Engineer: The target is the HTH marR-type domain-containing protein from Actinomycetes, and the binder is a 94-residue minibinder.
Target sequence: MRRDARGRAWETYFVTTARLTNAIEAALKAECHVTQPEYNVLLQVARAGDEGIRPSALAHEVVFSPSRLTHTVNRLVSRGYVERTTCVGDGRGGLILMTDAGKKFFEKAADVHREVVREIVLNDLSVEEITVLNEVFGRIARRIDDHMA
Starting binder sequence: SSAEELKREFFDAMMELFSPPLRKVERLAKNGNEKAKDVLETYEEVKGSYEDEPNGPLELVQVFFKLIDILKDAGDPDAEDAYERAEELVGEFF

Structure prediction before any mutation:
């Protein structure tokens, strides 16, 4: 199949981001004994803050099947990093919240994640390259919003 | 249905692409390479969950590159060609 410059750019982006994800997970596993699924869940629970997040909303945010979300949350509960609230007689169901141990663990894992991104992606970019990156992805984000309207 | 059909077609194409590097990684694992053993476990998990996971196609691409990285670290001369073939396949589906 013939590839033009636009097609090559898309393929490079897609493949490179897949490889970057693998490098980040390797660091997270080595430094923190956490998988990418576990890290992604912790990130979204941290973003939800003290209000917590419903399991269905969490699955949507991390783009997991309900089964994978349940399994991942169960592992994080057993490790002491998140907890479920339970409301007797309430049809709303529980929320998922970060524990104090989870917050401390996530801060360490986020530091590892940040350092890998800095080392692999950010350290070698010029100011011009950073500007272009922000402009390109800013336009893409707006186009996504327009498609979702 | 056309989205589910495309997802299944991508799976089949990736399995065909996986076959030669997978056999090489299996040989490395059998000979004591621990990283090869870990990647093969990940491969089986990703394969088994593919139909259920919205991100199954992305996960499959990720594990394919893990296989190729094992081969590259082992000095396999075909590793770069495998990267190029993966790029071509991605361009056909995405």
């Amino acid at each position: 199949m013939r590839r033009d410059a636009r097609g090559r750019a898309w393929e490079t982006y897609f493949v490179t981001t897949a490889r970057l994800t693998n490098a980040i997970e390797a660091a997270l596993k080595a430094e923190c004994h956490v998988t990418q699924p576990e890290y992604n869940v912790l990130l979204q629970v941290a973003r939800a803050g003290d209000e917590g997040i419903r399991p269905s909303a969490l699955a949507h945010e991390v783009v997991f099947s309900p089964s994978r979300l349940t399994h991942t949350v169960n592992r994080l509960v057993s490790r002491g990093y998140v907890e479920r609230t339970t409301c007797v007689g309430d049809g709303r169901g529980g929320l998922i919240l970060m524990t104090d141990a989870g917050k401390k663990f996530f801060e360490k894992a986020a530091d590892v994640h940040r350092e890998v991104v800095r080392e692999i992606v950010l350290n070698d970019l010029s100011v011009e390259e950073i500007t272009v990156l922000n402009e390109v992805f800013g336009r893409i984000a707006r186009r996504i919003d327009d498609h979702m309207a | 249905s056309s989205a589910e059909e495309l997802k299944r077609e991508f799976f089949d194409a990736m399995m065909e692409l996986f076959s030669p590097p997978l056999r090489k990684v299996e040989r490395l694992a059998k000979n004591g390479n621990e990283k090869a053993k870990d990647v093969l476990e990940t491969y089986e998990e990703v394969k088994g969950s593919y139909e259920d996971e919205p991100n199954g196609p992305l996960e499959l691409v990720q594990v394919f590159f893990k296989l190729i990285d094992i081969l590259k670290d082992a000095g396999d001369p075909d590793a770069e060609d495998a990267y190029e073939r993966a790029e071509e396949l991605v361009g056909e589906f995405f």

Analyst: Every structure and every verdict on binding discussed here comes from computational prediction; none of it has been measured at the bench.

Engineer: The first step is Glu53Asp. What does the binder's Glu53 do before the change?

Analyst: It sits in the loop between the binder's second and third helices. Its side chain hydrogen-bonds to both the backbone and the side chain of the target's Ser65, and it forms a salt bridge with the target's Arg68. The replacement is predicted to impair binding severely, so the starting design remains the working design. The model finds no reliable placement for Asp53, which leaves no new contacts to read. Aspartate keeps the negative charge but is shorter, so reach probably matters here as well as charge.

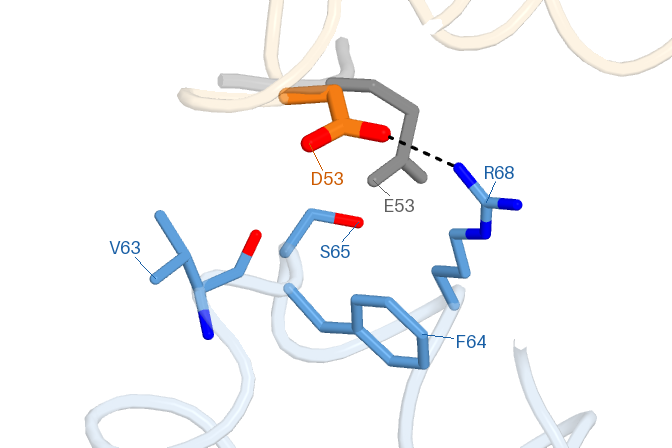
Close-up of Glu53Asp, with the old side chain in gray, the new one in orange and the target's Val63, Phe64, Ser65 and Arg68 in blue. These views use one predicted model apiece and draw its polar contacts as dashes; a bond that most other predictions lack is treated as absent in the text.

Engineer: Next is Phe94Leu, at the very end of the binder chain. What is Phe94 touching?

Analyst: Its ring packs against the target's Phe14, while its backbone hydrogen-bonds to the target's Trp10. With leucine there, predicted affinity is about the same, and the replacement is not carried forward. Both contacts survive. Leucine is also greasy, which plausibly explains why so little changes.

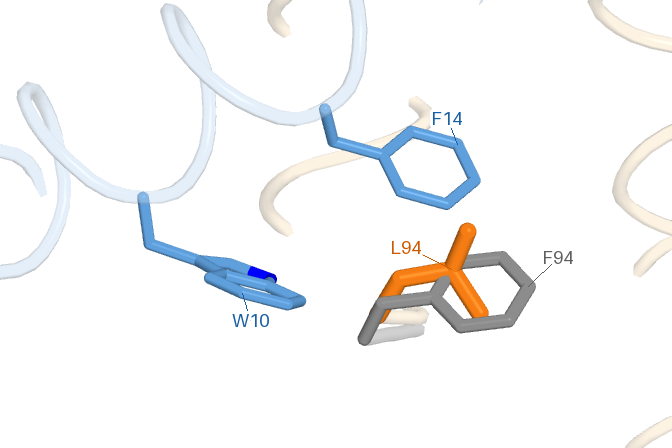
Close-up of Phe94Leu beside the target's Trp10 and Phe14.

Engineer: The third step is Val90Trp, on the binder's last helix. What is the valine's role?

Analyst: Val90 is a small hydrophobic contact for the target's Phe14. Putting tryptophan in its place is computed to be neutral, so the working design stays as it is. Trp90 leans on the target's Val15 instead of Phe14. Meanwhile, two binder neighbors let go: Tyr83 no longer packs on Arg19, nor Glu87 on Val15. The likely reading is that the large ring gains a surface of its own but crowds the residues around it.

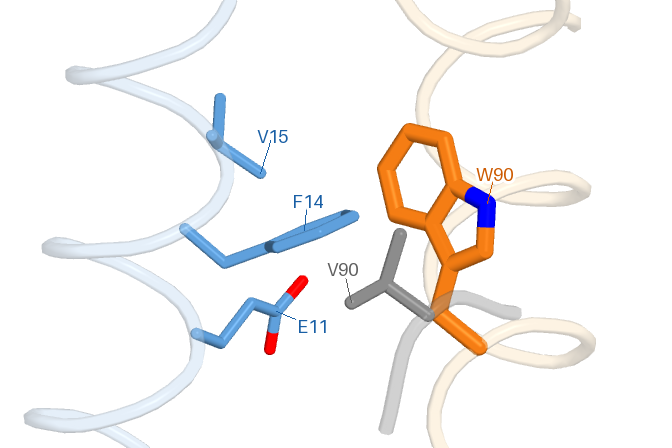
Close-up of Val90Trp near the target's Glu11, Phe14 and Val15.

Engineer: Now Leu58Phe, in the third helix. What does Leu58 contact?

Analyst: Only the target's Phe14, through hydrophobic packing. The replacement is predicted to improve binding, and Leu58Phe is carried forward into the working design. Phe58 still packs on Phe14 and now also reaches the target's Thr17 and Ala18. Nearby, the binder's Val61 picks up Ala18 and the side chain of Gln62 hydrogen-bonds to Asn22, though Asn55 loses its packing on Val63. A larger aromatic side chain probably covers more of this greasy helical surface.

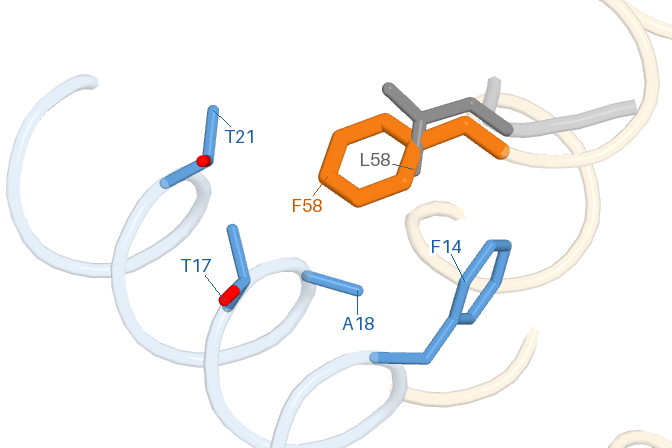
Close-up of Leu58Phe with the target's Phe14, Thr17, Ala18 and Thr21.

Engineer: On that new working design, the step is Phe65Ile, one helix position that already has an aromatic ring. Where does Phe65 point?

Analyst: Toward the target's Val15 and Arg19, packing on both. Isoleucine is computed to be strongly unfavorable, and Phe65 is kept. No trustworthy pose emerges for the new side chain, so its contacts can't be compared. Isoleucine is hydrophobic too, which suggests that the size or aromatic character of phenylalanine is what counts.

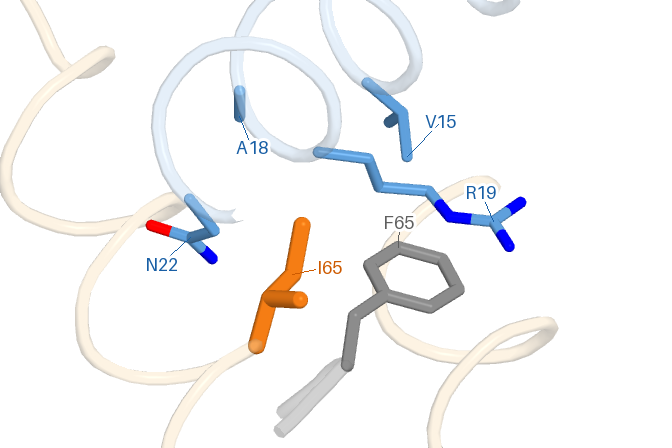
Close-up of Phe65Ile with the target's Val15, Ala18, Arg19 and Asn22.

Engineer: Then Asp52Glu, right beside Glu53. Does Asp52 do much at the interface?

Analyst: Very little directly: it sits at the end of the second helix, in marginal contact with the target's Ser65. Even so, predicted affinity is far lower with glutamate, and the replacement is dropped. The model doesn't settle on a dependable position for Glu52. The charge is unchanged, so the extra length is the likelier source of trouble, perhaps by disturbing the loop that follows.

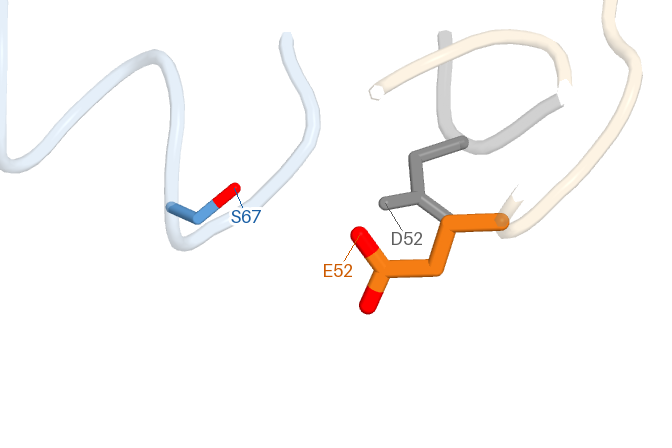
Close-up of Asp52Glu near the target's Ser67.

Engineer: The next step is Asn55Leu, in the same loop. What is Asn55 near?

Analyst: It lies at the fringe of the target's Val63, with only slight contact. Leucine there is predicted to impair binding greatly, so the working design keeps asparagine. Again the prediction gives no pose worth interpreting. A hydrophobic neighbor such as Val63 might seem to invite leucine, but the loop apparently doesn't tolerate losing the polar side chain.

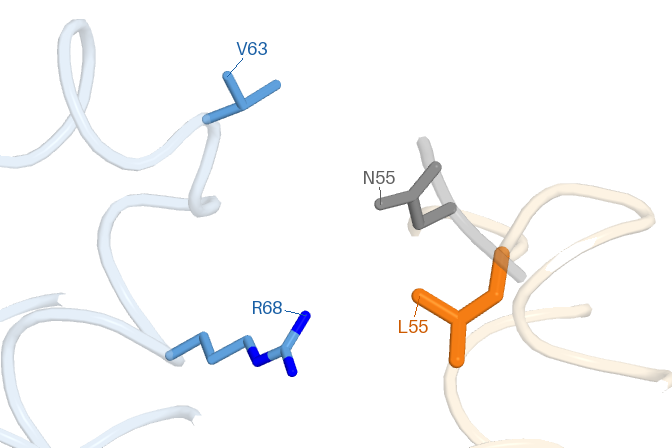
Close-up of Asn55Leu with the target's Val63 and Arg68.

Engineer: Ala86Ile comes next, back on the last helix. What does the alanine contribute?

Analyst: Just a glancing contact with the target's Val15. The bulkier isoleucine is computed to be unfavorable, and Ala86 stays. Ile86 makes no lasting contact with the target, and the binder's Val61 loses its packing on Ala18. The added bulk seems to find no pocket to fill.

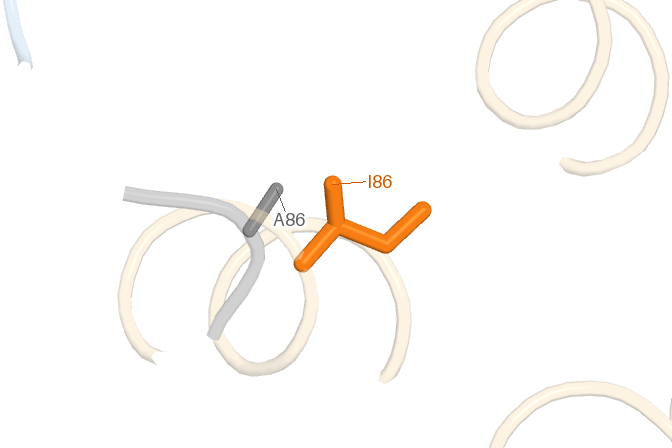
Close-up of Ala86Ile, with no target residue near enough to be drawn.

Engineer: Now Glu53Arg, which reverses the charge at position 53. Are Glu53's contacts the same as at the start?

Analyst: Yes: hydrogen bonds to Ser65's backbone and side chain, and the salt bridge with Arg68. The replacement is predicted to impair binding, and Glu53 is retained. Arg53 sits close to the target's Arg68, positive against positive, and the binder's Ser49 loses its hydrogen bond to that same arginine. There are gains elsewhere: Phe58 packs on Thr21, Gln62 hydrogen-bonds to Glu25, and Lys66 to Asn22. They evidently don't compensate for swapping an attraction for a likely repulsion.

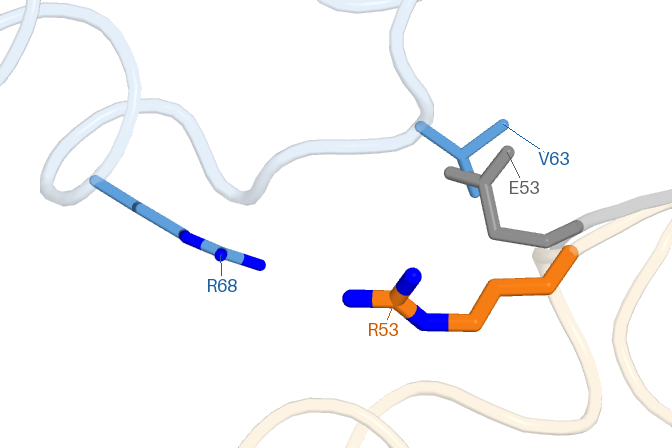
Close-up of Glu53Arg near the target's Val63 and Arg68, with the old binder laid onto the new pose.

Engineer: The following step repeats Phe94Leu, this time with Phe58 in place. What is Phe94 doing in this context?

Analyst: Its backbone still hydrogen-bonds to the target's Trp10, but its ring no longer packs on Phe14. Here the replacement is computed to be favorable, and Phe94Leu joins Leu58Phe in the working design. Leu94 packs on Phe14, although the backbone bond to Trp10 is gone. Elsewhere, the binder's Asn55 packs on Val63, Phe58 on Thr21, and Val61 on Val15. Since the same replacement is neutral beside Leu58, its benefit seems to depend on Phe58; a smaller end residue may fit better next to that ring.

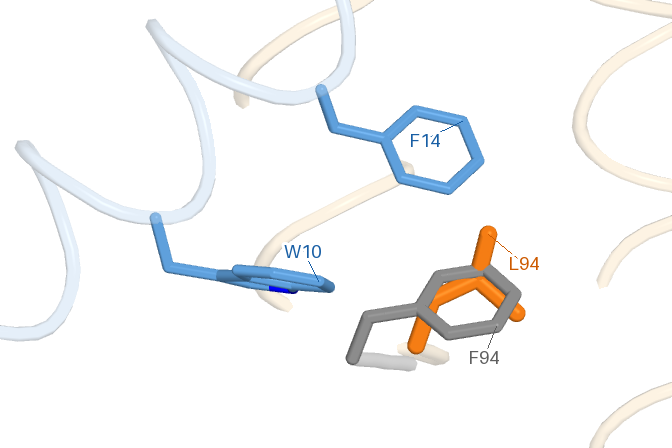
Close-up of Phe94Leu, made alongside Phe58, with the target's Trp10 and Phe14.

Engineer: Asp52Glu is also tried again, on this updated working design. Is Asp52 still peripheral?

Analyst: It is, with the same faint contact to Ser65. Predicted affinity again falls sharply, and aspartate remains. This time the new side chain can be seen: Glu52 hydrogen-bonds to the target's Ser65 and Ser67. But Glu53 loses both of its hydrogen bonds to Ser65, and Ser49 loses its own to Arg68. The longer acid probably competes with Glu53 for the same serine, gaining contacts at the expense of better ones.

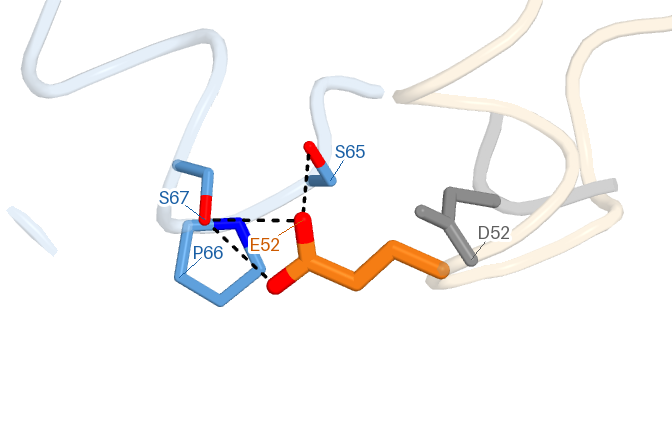
Close-up of Asp52Glu in the updated design, with the target's Ser65, Pro66 and Ser67.

Engineer: And Asn55Leu is revisited too. What does Asn55 hold now?

Analyst: It packs on the target's Val63. Leucine is once more computed to be highly unfavorable, so asparagine stays. The whole binder shifts on the target, and Leu55 ends up without a stable partner. Ser49 loses its hydrogen bond to Arg68, while Glu53 loses its packing on Arg68 and its hydrogen bond to the Ser65 side chain. A new salt bridge from the binder's Asp38 to Lys29 doesn't make up for this. The loop seems to need a polar residue here to keep its neighbors in register.

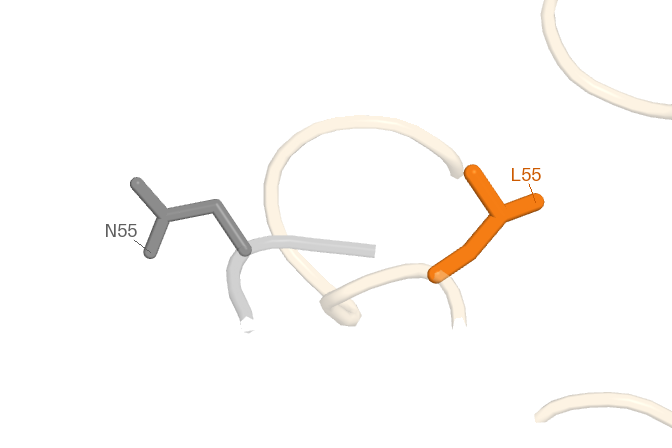
Close-up of Asn55Leu in the updated design, with the old binder laid onto the new pose and no target residue near enough to be drawn.

Engineer: Next is Tyr83Phe, which removes just a hydroxyl group. What does Tyr83 contact?

Analyst: It packs on the target's Val15 and Arg19 and hydrogen-bonds to Thr16. The replacement leaves predicted affinity roughly where it was, and tyrosine is kept. Phe83 holds on to Arg19 but loses Val15 and the hydrogen bond. Val90 takes up packing on Val15, and Leu94's backbone regains its bond to Trp10, while Asn55 and Val61 each lose a valine contact. The hydroxyl's contribution appears small, or is offset by these shifts.

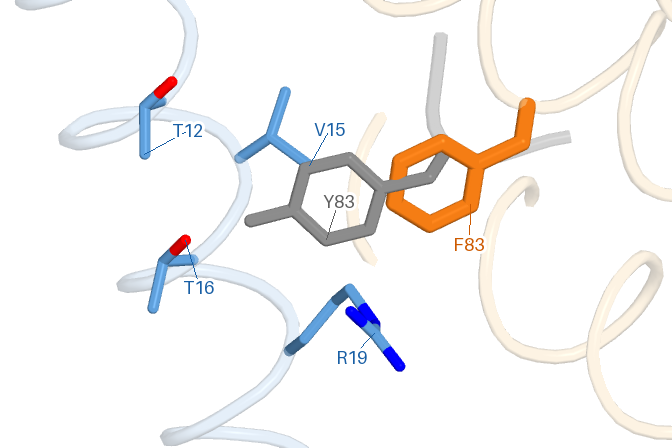
Close-up of Tyr83Phe with the target's Thr12, Val15, Thr16 and Arg19.

Engineer: Pro54Tyr puts a large ring in the loop. What is the proline's part?

Analyst: Pro54 packs on the target's Val63. Tyrosine is predicted to impair binding severely, so the proline stays. Tyr54 does find contacts, packing on Phe64 and Ser65, yet Glu53 loses its hydrogen bonds to Ser65 and Ser49 loses its bond to Arg68. The bulky ring likely pushes into space that the neighboring polar contacts need.

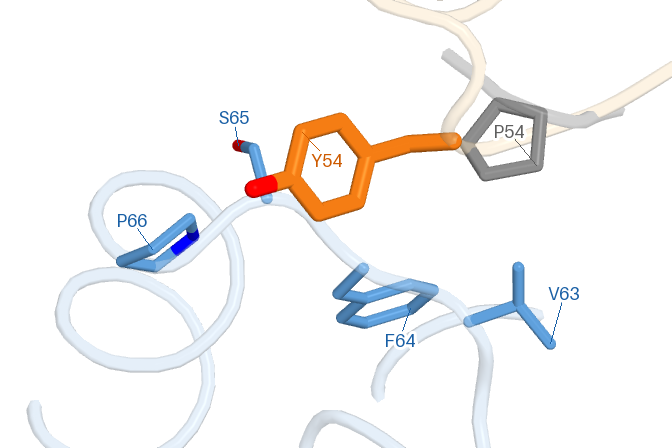
Close-up of Pro54Tyr with the target's Val63, Phe64, Ser65 and Pro66.

Engineer: Then Leu94Met, at the position changed earlier. What does Leu94 touch?

Analyst: The target's Phe14. Methionine is computed to be unfavorable, and Leu94 is retained. Met94 itself packs on both Trp10 and Phe14, so its own contacts don't explain the result. The visible losses are elsewhere: Asn55 leaves Val63 and Val61 leaves Val15. The same two losses accompany Tyr83Phe, which is neutral, so the cause remains unclear.

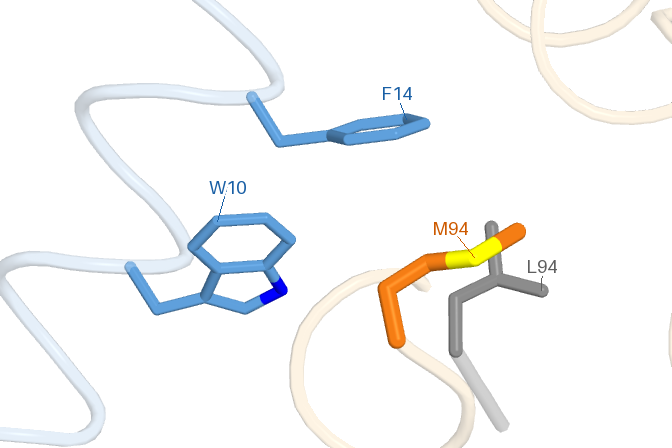
Close-up of Leu94Met with the target's Trp10 and Phe14.

Engineer: One more at position 53: Glu53Ser. Is Glu53 still bound as before?

Analyst: Yes, to Ser65 and Arg68. Predicted affinity is lower with serine, and glutamate stays. Ser53 only grazes Val63 and Ser65. Ser49's bond to Arg68, Phe58's packing on Thr21 and Gln62's side-chain bond to Asn22 also disappear. Serine is probably too short, and lacks the charge, to hold Arg68.

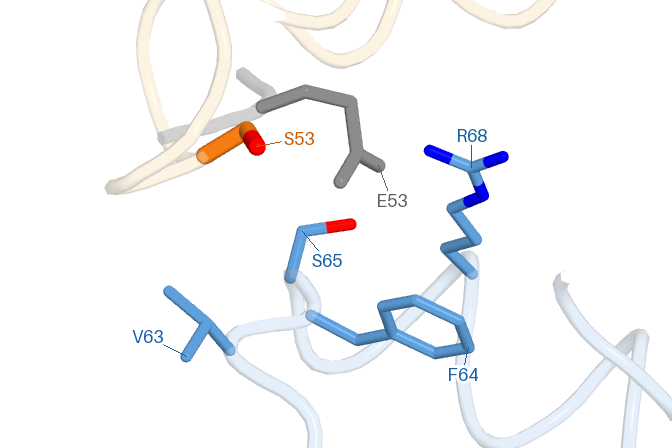
Close-up of Glu53Ser with the target's Val63, Phe64, Ser65 and Arg68.

Engineer: So which design comes out on top overall?

Analyst: The one carrying Leu58Phe and Phe94Leu together, which is predicted to bind far better than the start.
Final binder sequence: SSAEELKREFFDAMMELFSPPLRKVERLAKNGNEKAKDVLETYEEVKGSYEDEPNGPFELVQVFFKLIDILKDAGDPDAEDAYERAEELVGEFL

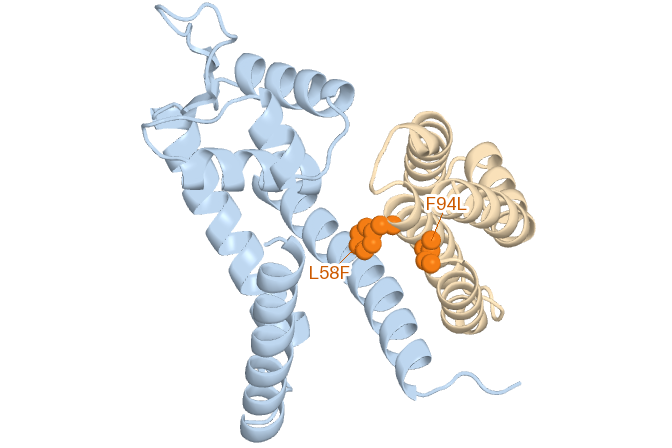
The whole final complex, with the target in pale blue, the binder in pale orange and the side chains that differ from the start as orange spheres.

Engineer: What does this target want from a binder?

Analyst: The predictions favor two kinds of surface working together. Against the target's helix from Phe14 to Thr21, they favor hydrophobic side chains that fit: phenylalanine at 58 and 65, and leucine at 94 once Phe58 is present. Bigger is not always better, since isoleucine at 86 is unfavorable and tryptophan at 90 brings nothing.

Around Ser65 and Arg68, they favor a glutamate at 53. Aspartate, arginine and serine all do worse, so both length and negative charge seem to matter, though charge alone can't explain why aspartate fares worst. The loop around it is best left compact: aspartate at 52, proline at 54 and asparagine at 55. Longer, bulkier or greasier replacements there are all strongly unfavorable, even when they make new contacts.

Tyr83 has some freedom, at least toward phenylalanine. Ser49, Glu59, Gln62 and Lys66 also make polar contacts in the final model, but none is varied, so their importance is untested. The main things to avoid are positive charge facing Arg68 and any gain that costs Glu53 its grip.